Q: A tryptophan, with its broad aromatic ring, sits in a helix of our target, an autophagy-related protein from Morchella, possibly just one domain of it. The starting design is a 72-residue minibinder.

Target: MFKDDFNFAIRQEKYMAIMKKYPKCVPIVCESGSRGLHHMCRREFSVERTQTLAGVMWRIRRDAKVSETEALFVMVDGVVQPSSIEMGIIYDWAKDEDGWLYITYVKENTFGEEVKEVKEA

Binder: NDPNMTPADRRQFRAMLADLLRLVREVDRRLARARRAGASYEELVAIAKEPIRRYRPQKADILALLREVRSR

Predicted structure:
């Protein structure tokens, strides 16, 4: 995990560097919510403030090789987020003290078949 | 299939997740409608925060259960 690999001072330094390069973007740390999943090739990146979570999820599917038939959802602080929300909105209320927005992705199959049955209600 | 959880723990986790996902779908629909209606940034923020307000006392529980499910 990014917070395990780098102390606060280093994480903040990395935040400053990415913001210098992309000053109008949202700096994201995107990590797997499962130990059995490979992480993305690149867990640290920036997106436009108007980019929806759905667009970020498309990137996750591509990089983490999550198939179209597998349901994917994203959590911030352990709370699942709606896919139509803009990343800038999430960032403004959920950014960490180190400047990064931490998001966690999980596949529906992490919880077994019960998650799929939720959609039927 | 989580070998480290009792059947009761799995039922509780499923119920919590189902409620949260139901709320998130509702919030998603409200966001789309509000955006089409030209809602202000502040209005969109208020809608987007609903899952956290509703589930704030439970977020640590969900993270703990996710770790248990993934742990083998």
């Amino acid at each position: 995990m990014f917070k395990d690999d780098f102390n606060f001072a280093i994480r903040q330094e990395k935040y400053m560097a990415i913001m210098k390069k992309y000053p109008k973007c949202v700096p994201i740390v995107c990590e797997s919510g499962s130990r059995g999943l490979h992480h993305m090739c690149r867990r640290e990146f920036s997106v436009e403030r108007t980019q929806t979570l759905a667009g970020v999820m498309w990137r996750i599917r591509r990089d983490a090789k999550v198939s179209e038939t597998e349901a994917l959802f994203v959590m911030v602080d352990g709370v699942v987020q709606p896919s139509s929300i803009e990343m800038g909105i999430i960032y403004d209320w959920a950014k960490d003290e180190d400047g990064w927005l931490y998001i966690t992705y999980v596949k529906e199959n992490t919880f077994g078949e019960e998650v799929k049955e939720v959609k039927e209600a | 299939n989580d070998p480290n959880m009792t059947p009761a723990d799995r039922r509780q986790f499923r119920a919590m997740l189902a409620d949260l996902l139901r709320l998130v779908r509702e919030v998603d629909r409200r966001l789309a409608r509000a955006r089409r209606a030209g809602a202000s940034y502040e209005e969109l923020v208020a809608i987007a925060k609903e899952p956290i307000r509703r589930y704030r006392p439970q977020k640590a529980d969900i993270l703990a259960l996710l770790r248990e499910v993934r742990s083998r």

What kind of evidence is there?

A: All structures and binding effects here are computed, not measured. Each round changes the template, the best design so far, which at first has no reliable placement on the target.

Q: The first round is D28Q, in the binder's first helix. What happens?

A: D28 has no assignable contacts, and the change is computed to be unfavorable. The variant also lacks a dependable pose, so the reason is unclear.

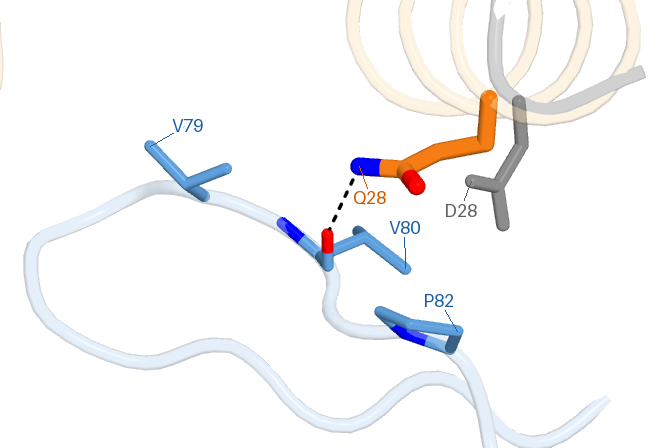
D28Q near target V79, V80 and P82, with the old binder laid onto the new pose, the old side chain gray, the new one orange and target residues blue. Each close-up shows one of several predicted models, with close polar atoms joined by dashes; the text counts only contacts that most of the models share.

Q: What about L17R with R25K, in the same helix?

A: Neither original residue has a known partner. The modelled interaction gets weaker, and with the placement still uncertain, contacts cannot say why.

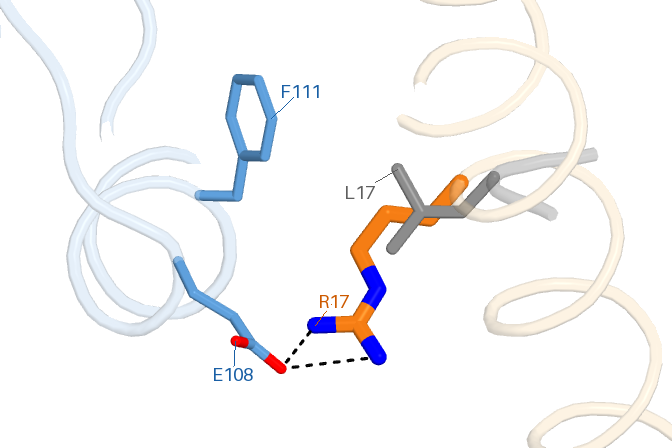
L17R near target E108 and F111, with the old binder laid onto the new pose.

Q: And K49Q with R70Q, in the second helix?

A: These remove positive charges whose partners are unknown. Predicted binding is essentially unchanged, the pose remains unsettled, and the template stays.

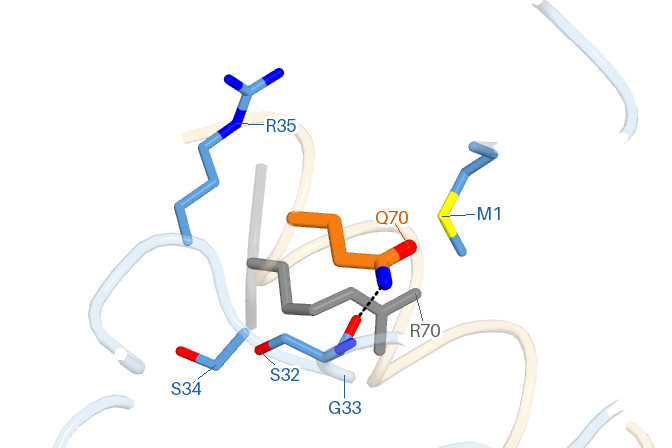
R70Q near target S32, G33, S34 and R35, with the old binder laid onto the new pose.

Q: Next come R29A and V45S, one in each helix.

A: Again, there are no established contacts to start from. The pair is predicted to boost binding greatly, and both changes enter the template. The binder now has a defined pose, although A29 makes no lasting contact and S45 only grazes target I89. Smaller side chains may let the helices settle, but neither change can be credited alone.

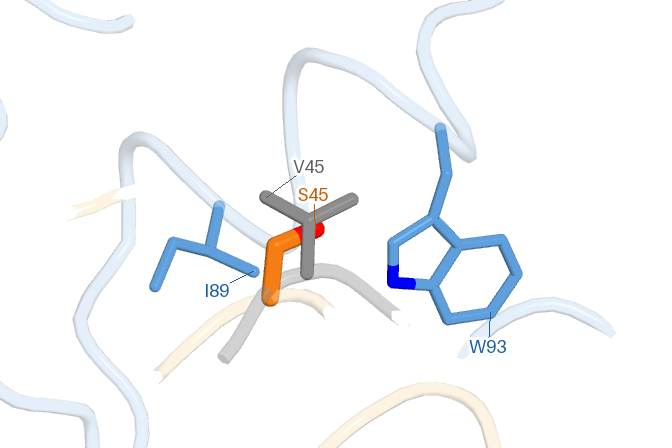
V45S near target I89 and W93.

Q: How does E26R fare?

A: E26, in the first helix, has no consistent target partner. Reversing its charge is predicted to destabilize the complex. R26 finds no partner either, but the binder shifts, and its Y55 and R56 lose hydrogen bonds to the target backbone. The effect seems indirect.

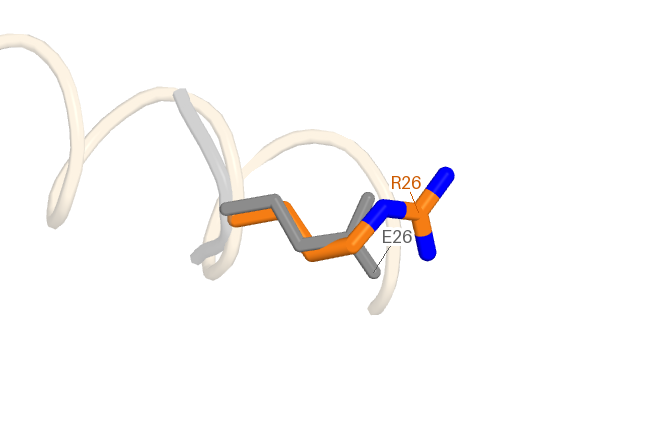
E26R, with no target residue close enough to draw.

Q: What does Y41W do?

A: Y41, in the second helix, rests against target I89 and hydrogen-bonds to target D92. The modelled interface deteriorates. W41 touches target E86, G88 and I89, but the D92 bond is gone and the pose moves. The tyrosine hydroxyl probably offers more here than a larger ring does.

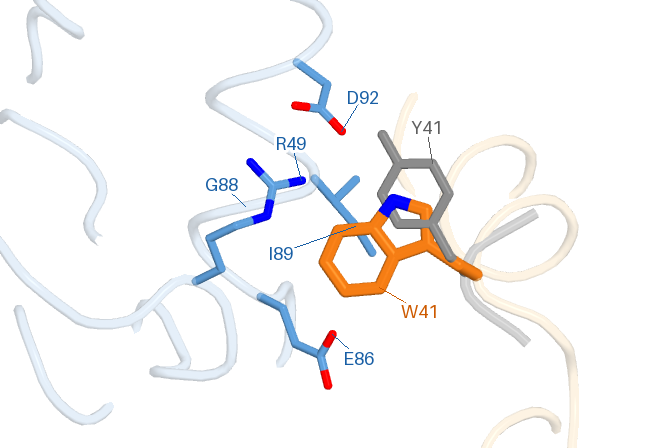
Y41W near target E86, G88, I89 and D92.

Q: And L44A, a turn further along?

A: L44 also leans on target I89. Trimming it is computed to be strongly unfavorable. The binder no longer has a dependable pose, suggesting that leucine's hydrophobic bulk helps seat this helix.

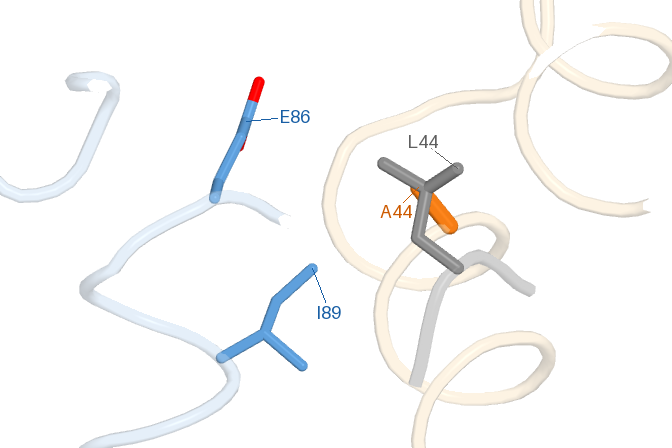
L44A near target E86 and I89.

Q: What comes of Y55W?

A: Y55, in the second helix, covers V79 and V80 in a target loop and hydrogen-bonds to the V80 backbone. This change is predicted to diminish binding. W55 keeps no stable contact, and as the pose shifts, binder R56 lets go of target D77. Tryptophan probably cannot match tyrosine's shape and hydroxyl position.

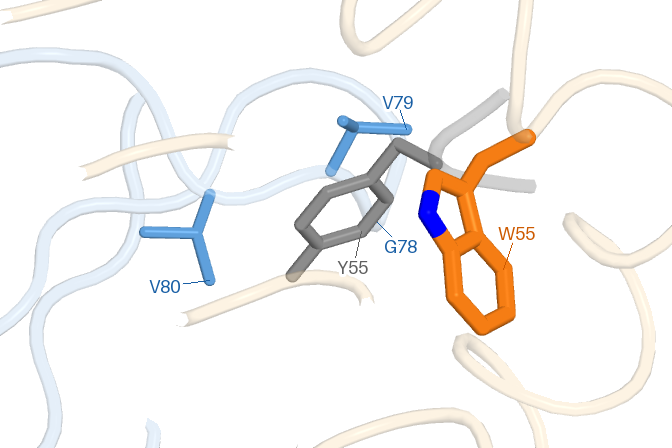
Y55W near target G78, V79 and V80.

Q: How about F13Y?

A: F13, in the first helix, makes no persistent target contact. With the added hydroxyl, the modelled interaction gets stronger, and Y13 joins the template. The contacts do not explain it: Y13 has no regular partner, and binder R56 even loses its salt bridge to target D77.

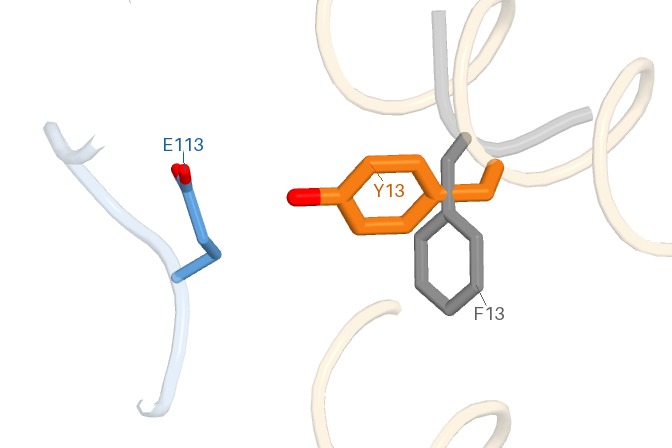
F13Y near target E113.

Q: What happens with L44R?

A: This replaces the leucine lying against target I89, and is predicted to destabilize the complex. R44 forms a salt bridge with target E86, but the I89 contact goes and the binder moves. As with alanine, the likely cost is lost hydrophobic packing, which a charge pair does not repay.

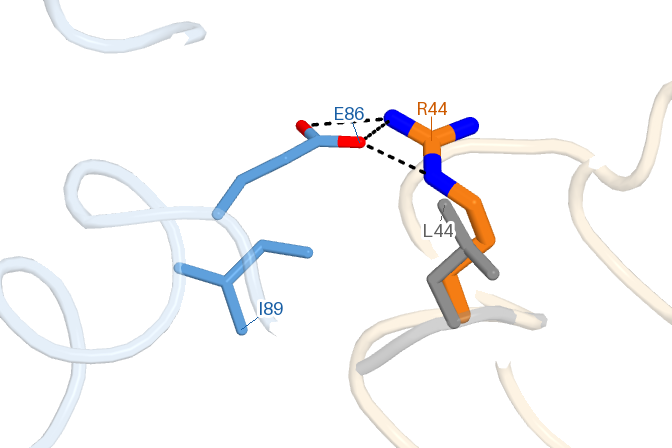
L44R near target E86 and I89.

Q: And V27F together with Y41R?

A: V27, in the first helix, just brushes target P82, while Y41 engages target I89 and D92. The modelled interface deteriorates sharply, leaving no trustworthy pose. Losing the tyrosine may hurt again, or phenylalanine may crowd the loop; this round cannot separate them.

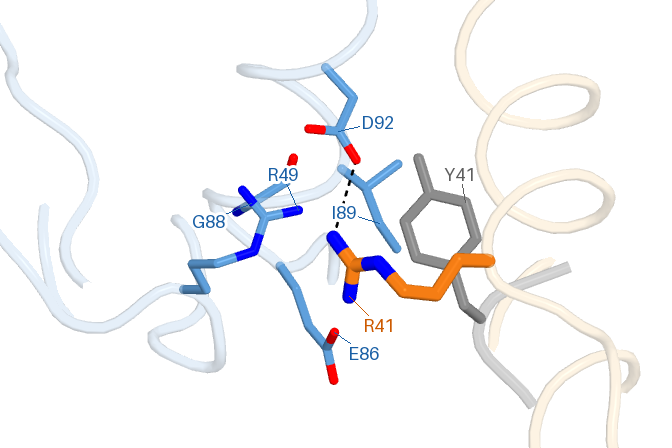
Y41R near target R49, E86, I89 and D92.

Q: What about R72E, at the binder's very end?

A: R72 has no lasting hold on the target. The change is computed to be highly unfavorable. E72 has no partner either, yet the pose shifts and binder Y55 loses its bond to target V80. Long-range repulsion from acidic target residues is conceivable, but direct contacts give no explanation.

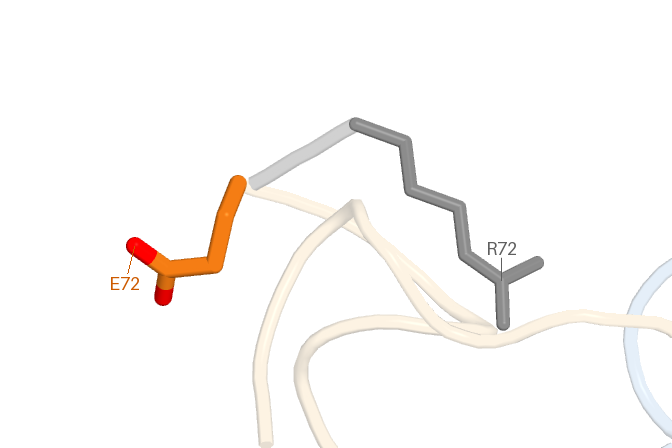
R72E, with the old binder laid onto the new pose and no target residue close enough to draw.

Q: What does A48R do?

A: A48, in the second helix, sits against target I85. Arginine here is predicted to diminish binding severely. The binder cannot be placed reliably, probably because a long, charged side chain does not fit this close hydrophobic contact.

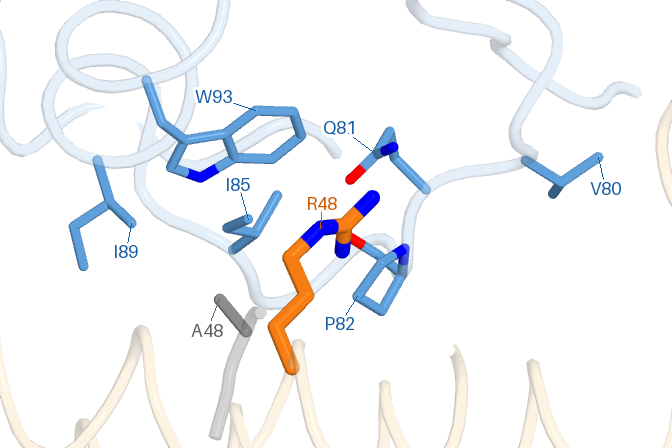
A48R near target P82, I85, I89 and W93, with the variant laid onto the earlier design's pose.

Q: How do Y13N and Y55F fare together?

A: Y13 has no regular partner, while Y55 contacts target V79 and V80 and bonds to the V80 backbone. The modelled interaction gets much weaker. The pose shifts, and neither new residue holds the target. Losing the Y55 hydroxyl is a plausible cause, consistent with Y55W, but Y13N may contribute too.

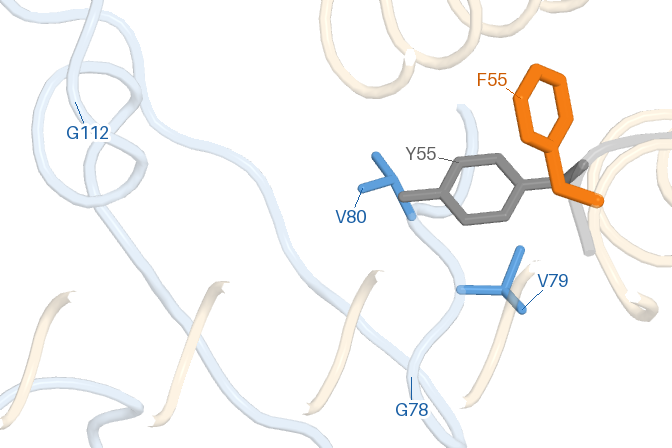
Y55F near target G78, V79, V80 and G112.

Q: And R35Y with R70Y?

A: Binder R35, in the first helix, lies along target E86 and forms a salt bridge with it; R70 only skims target K119. The pair is predicted to destabilize the complex greatly, and no clear pose remains. Tyrosine cannot preserve the salt bridge, a likely cost, though neither change is isolated.

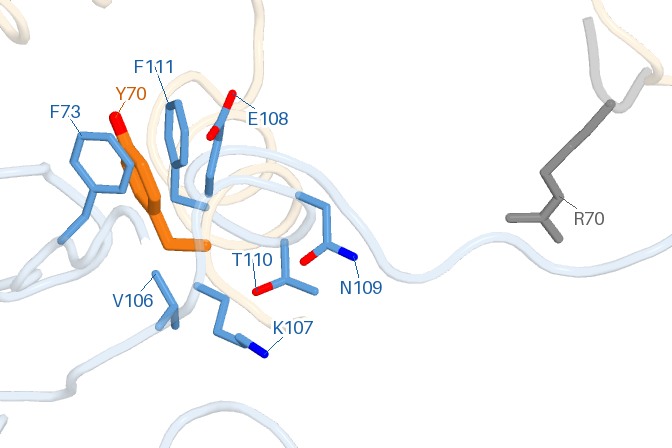
R70Y near target F73, E108, N109 and F111, with the variant laid onto the earlier design's pose.

Q: What follows from R56E?

A: R56, in the second helix, hydrogen-bonds to the backbone of target D77 and touches V79. The modelled interface deteriorates badly. E56 holds on to nothing, and the binder shifts. Glutamate lacks arginine's hydrogen-bond donors and is probably repelled by D77.

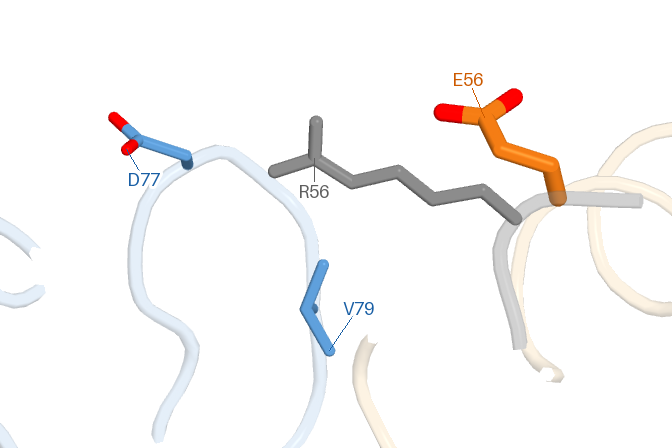
R56E near target D77 and V79.

Q: What about P51Y?

A: P51, within the second helix, has no steady partner. The change is predicted to stabilize the complex, and it enters the template. Y51 spreads over target V79, V80 and P82 and hydrogen-bonds to the V80 backbone. The salt bridge from binder R56 to target D77 returns, although binder V24 and A48 lose contact with target P82 and I85, respectively. Tyrosine seems to suit a loop offering both nonpolar side chains and exposed backbone, and removing proline may also help the helix.

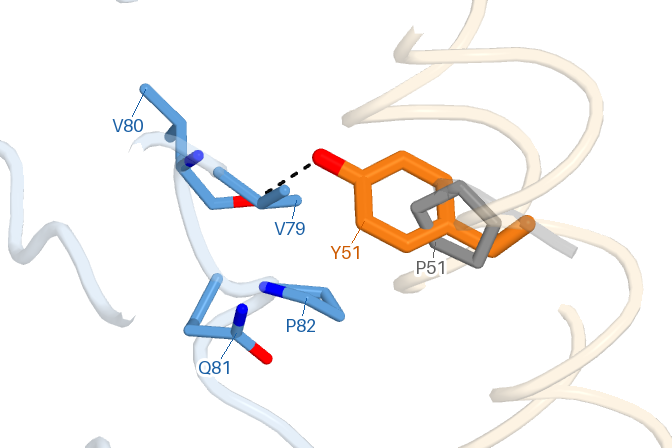
P51Y near target V79, V80, Q81 and P82.

Q: And L31W?

A: L31, in the first helix, nestles against target P82, S84 and I85. Enlarging it is computed to be very unfavorable. W31 reaches target S84, I85 and I89 but leaves P82, and the shifted binder loses R35's packing against target T52 and E86, and L44's against I89. The ring probably displaces its neighbors.

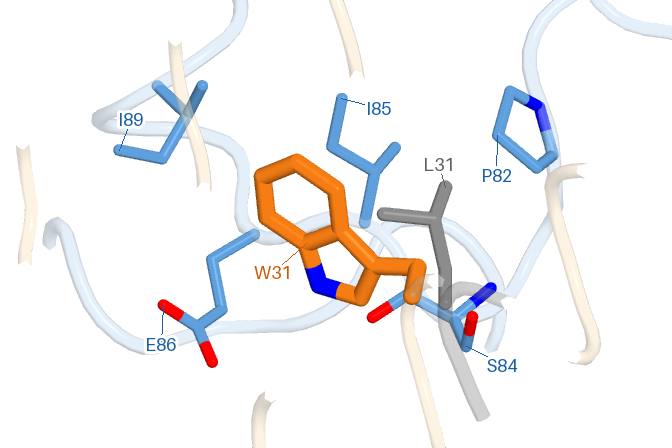
L31W near target P82, S84, I85, E86 and I89.

Q: Which design comes out best overall?

A: The one carrying R29A, V45S, F13Y and P51Y. Its predicted binding is far stronger than the start's, and its modelled interface is well defined.

Final binder: NDPNMTPADRRQYRAMLADLLRLVREVDARLARARRAGASYEELSAIAKEYIRRYRPQKADILALLREVRSR

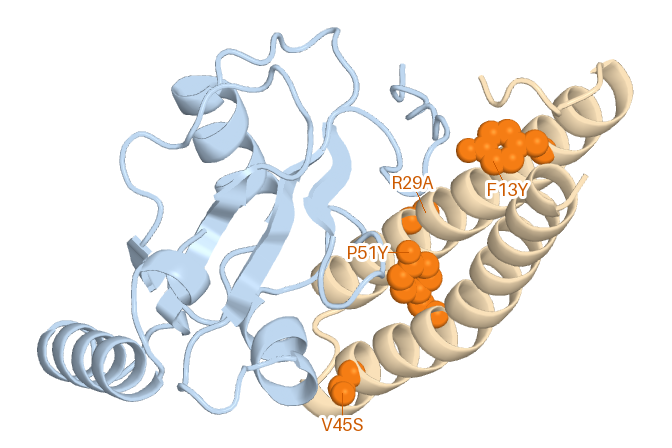
The whole final complex, with the target pale blue, the binder pale orange and side chains that differ from the start as orange spheres.

Q: So what does this target want from a binder?

A: The predictions favor tyrosines at binder positions 51 and 55, covering target V79 and V80 and bonding to the V80 backbone. They favor leucines at 31 and 44 against the target stretch from P82 to I89, and tyrosine at 41 to reach D92. Arginines at 35 and 56 pair with target E86 and D77, while binder D28 hydrogen-bonds to target S83 and S84. Further contacts, never tested by a change, include binder L21 with target F73, I52 with W93, and L63 with F111.

The predictions argue against tryptophan at 31, 41 or 55, alanine or arginine at 44, arginine at 48, and glutamate at 56. They also disfavor charge reversals at 26 and 72, even though neither position holds the target directly.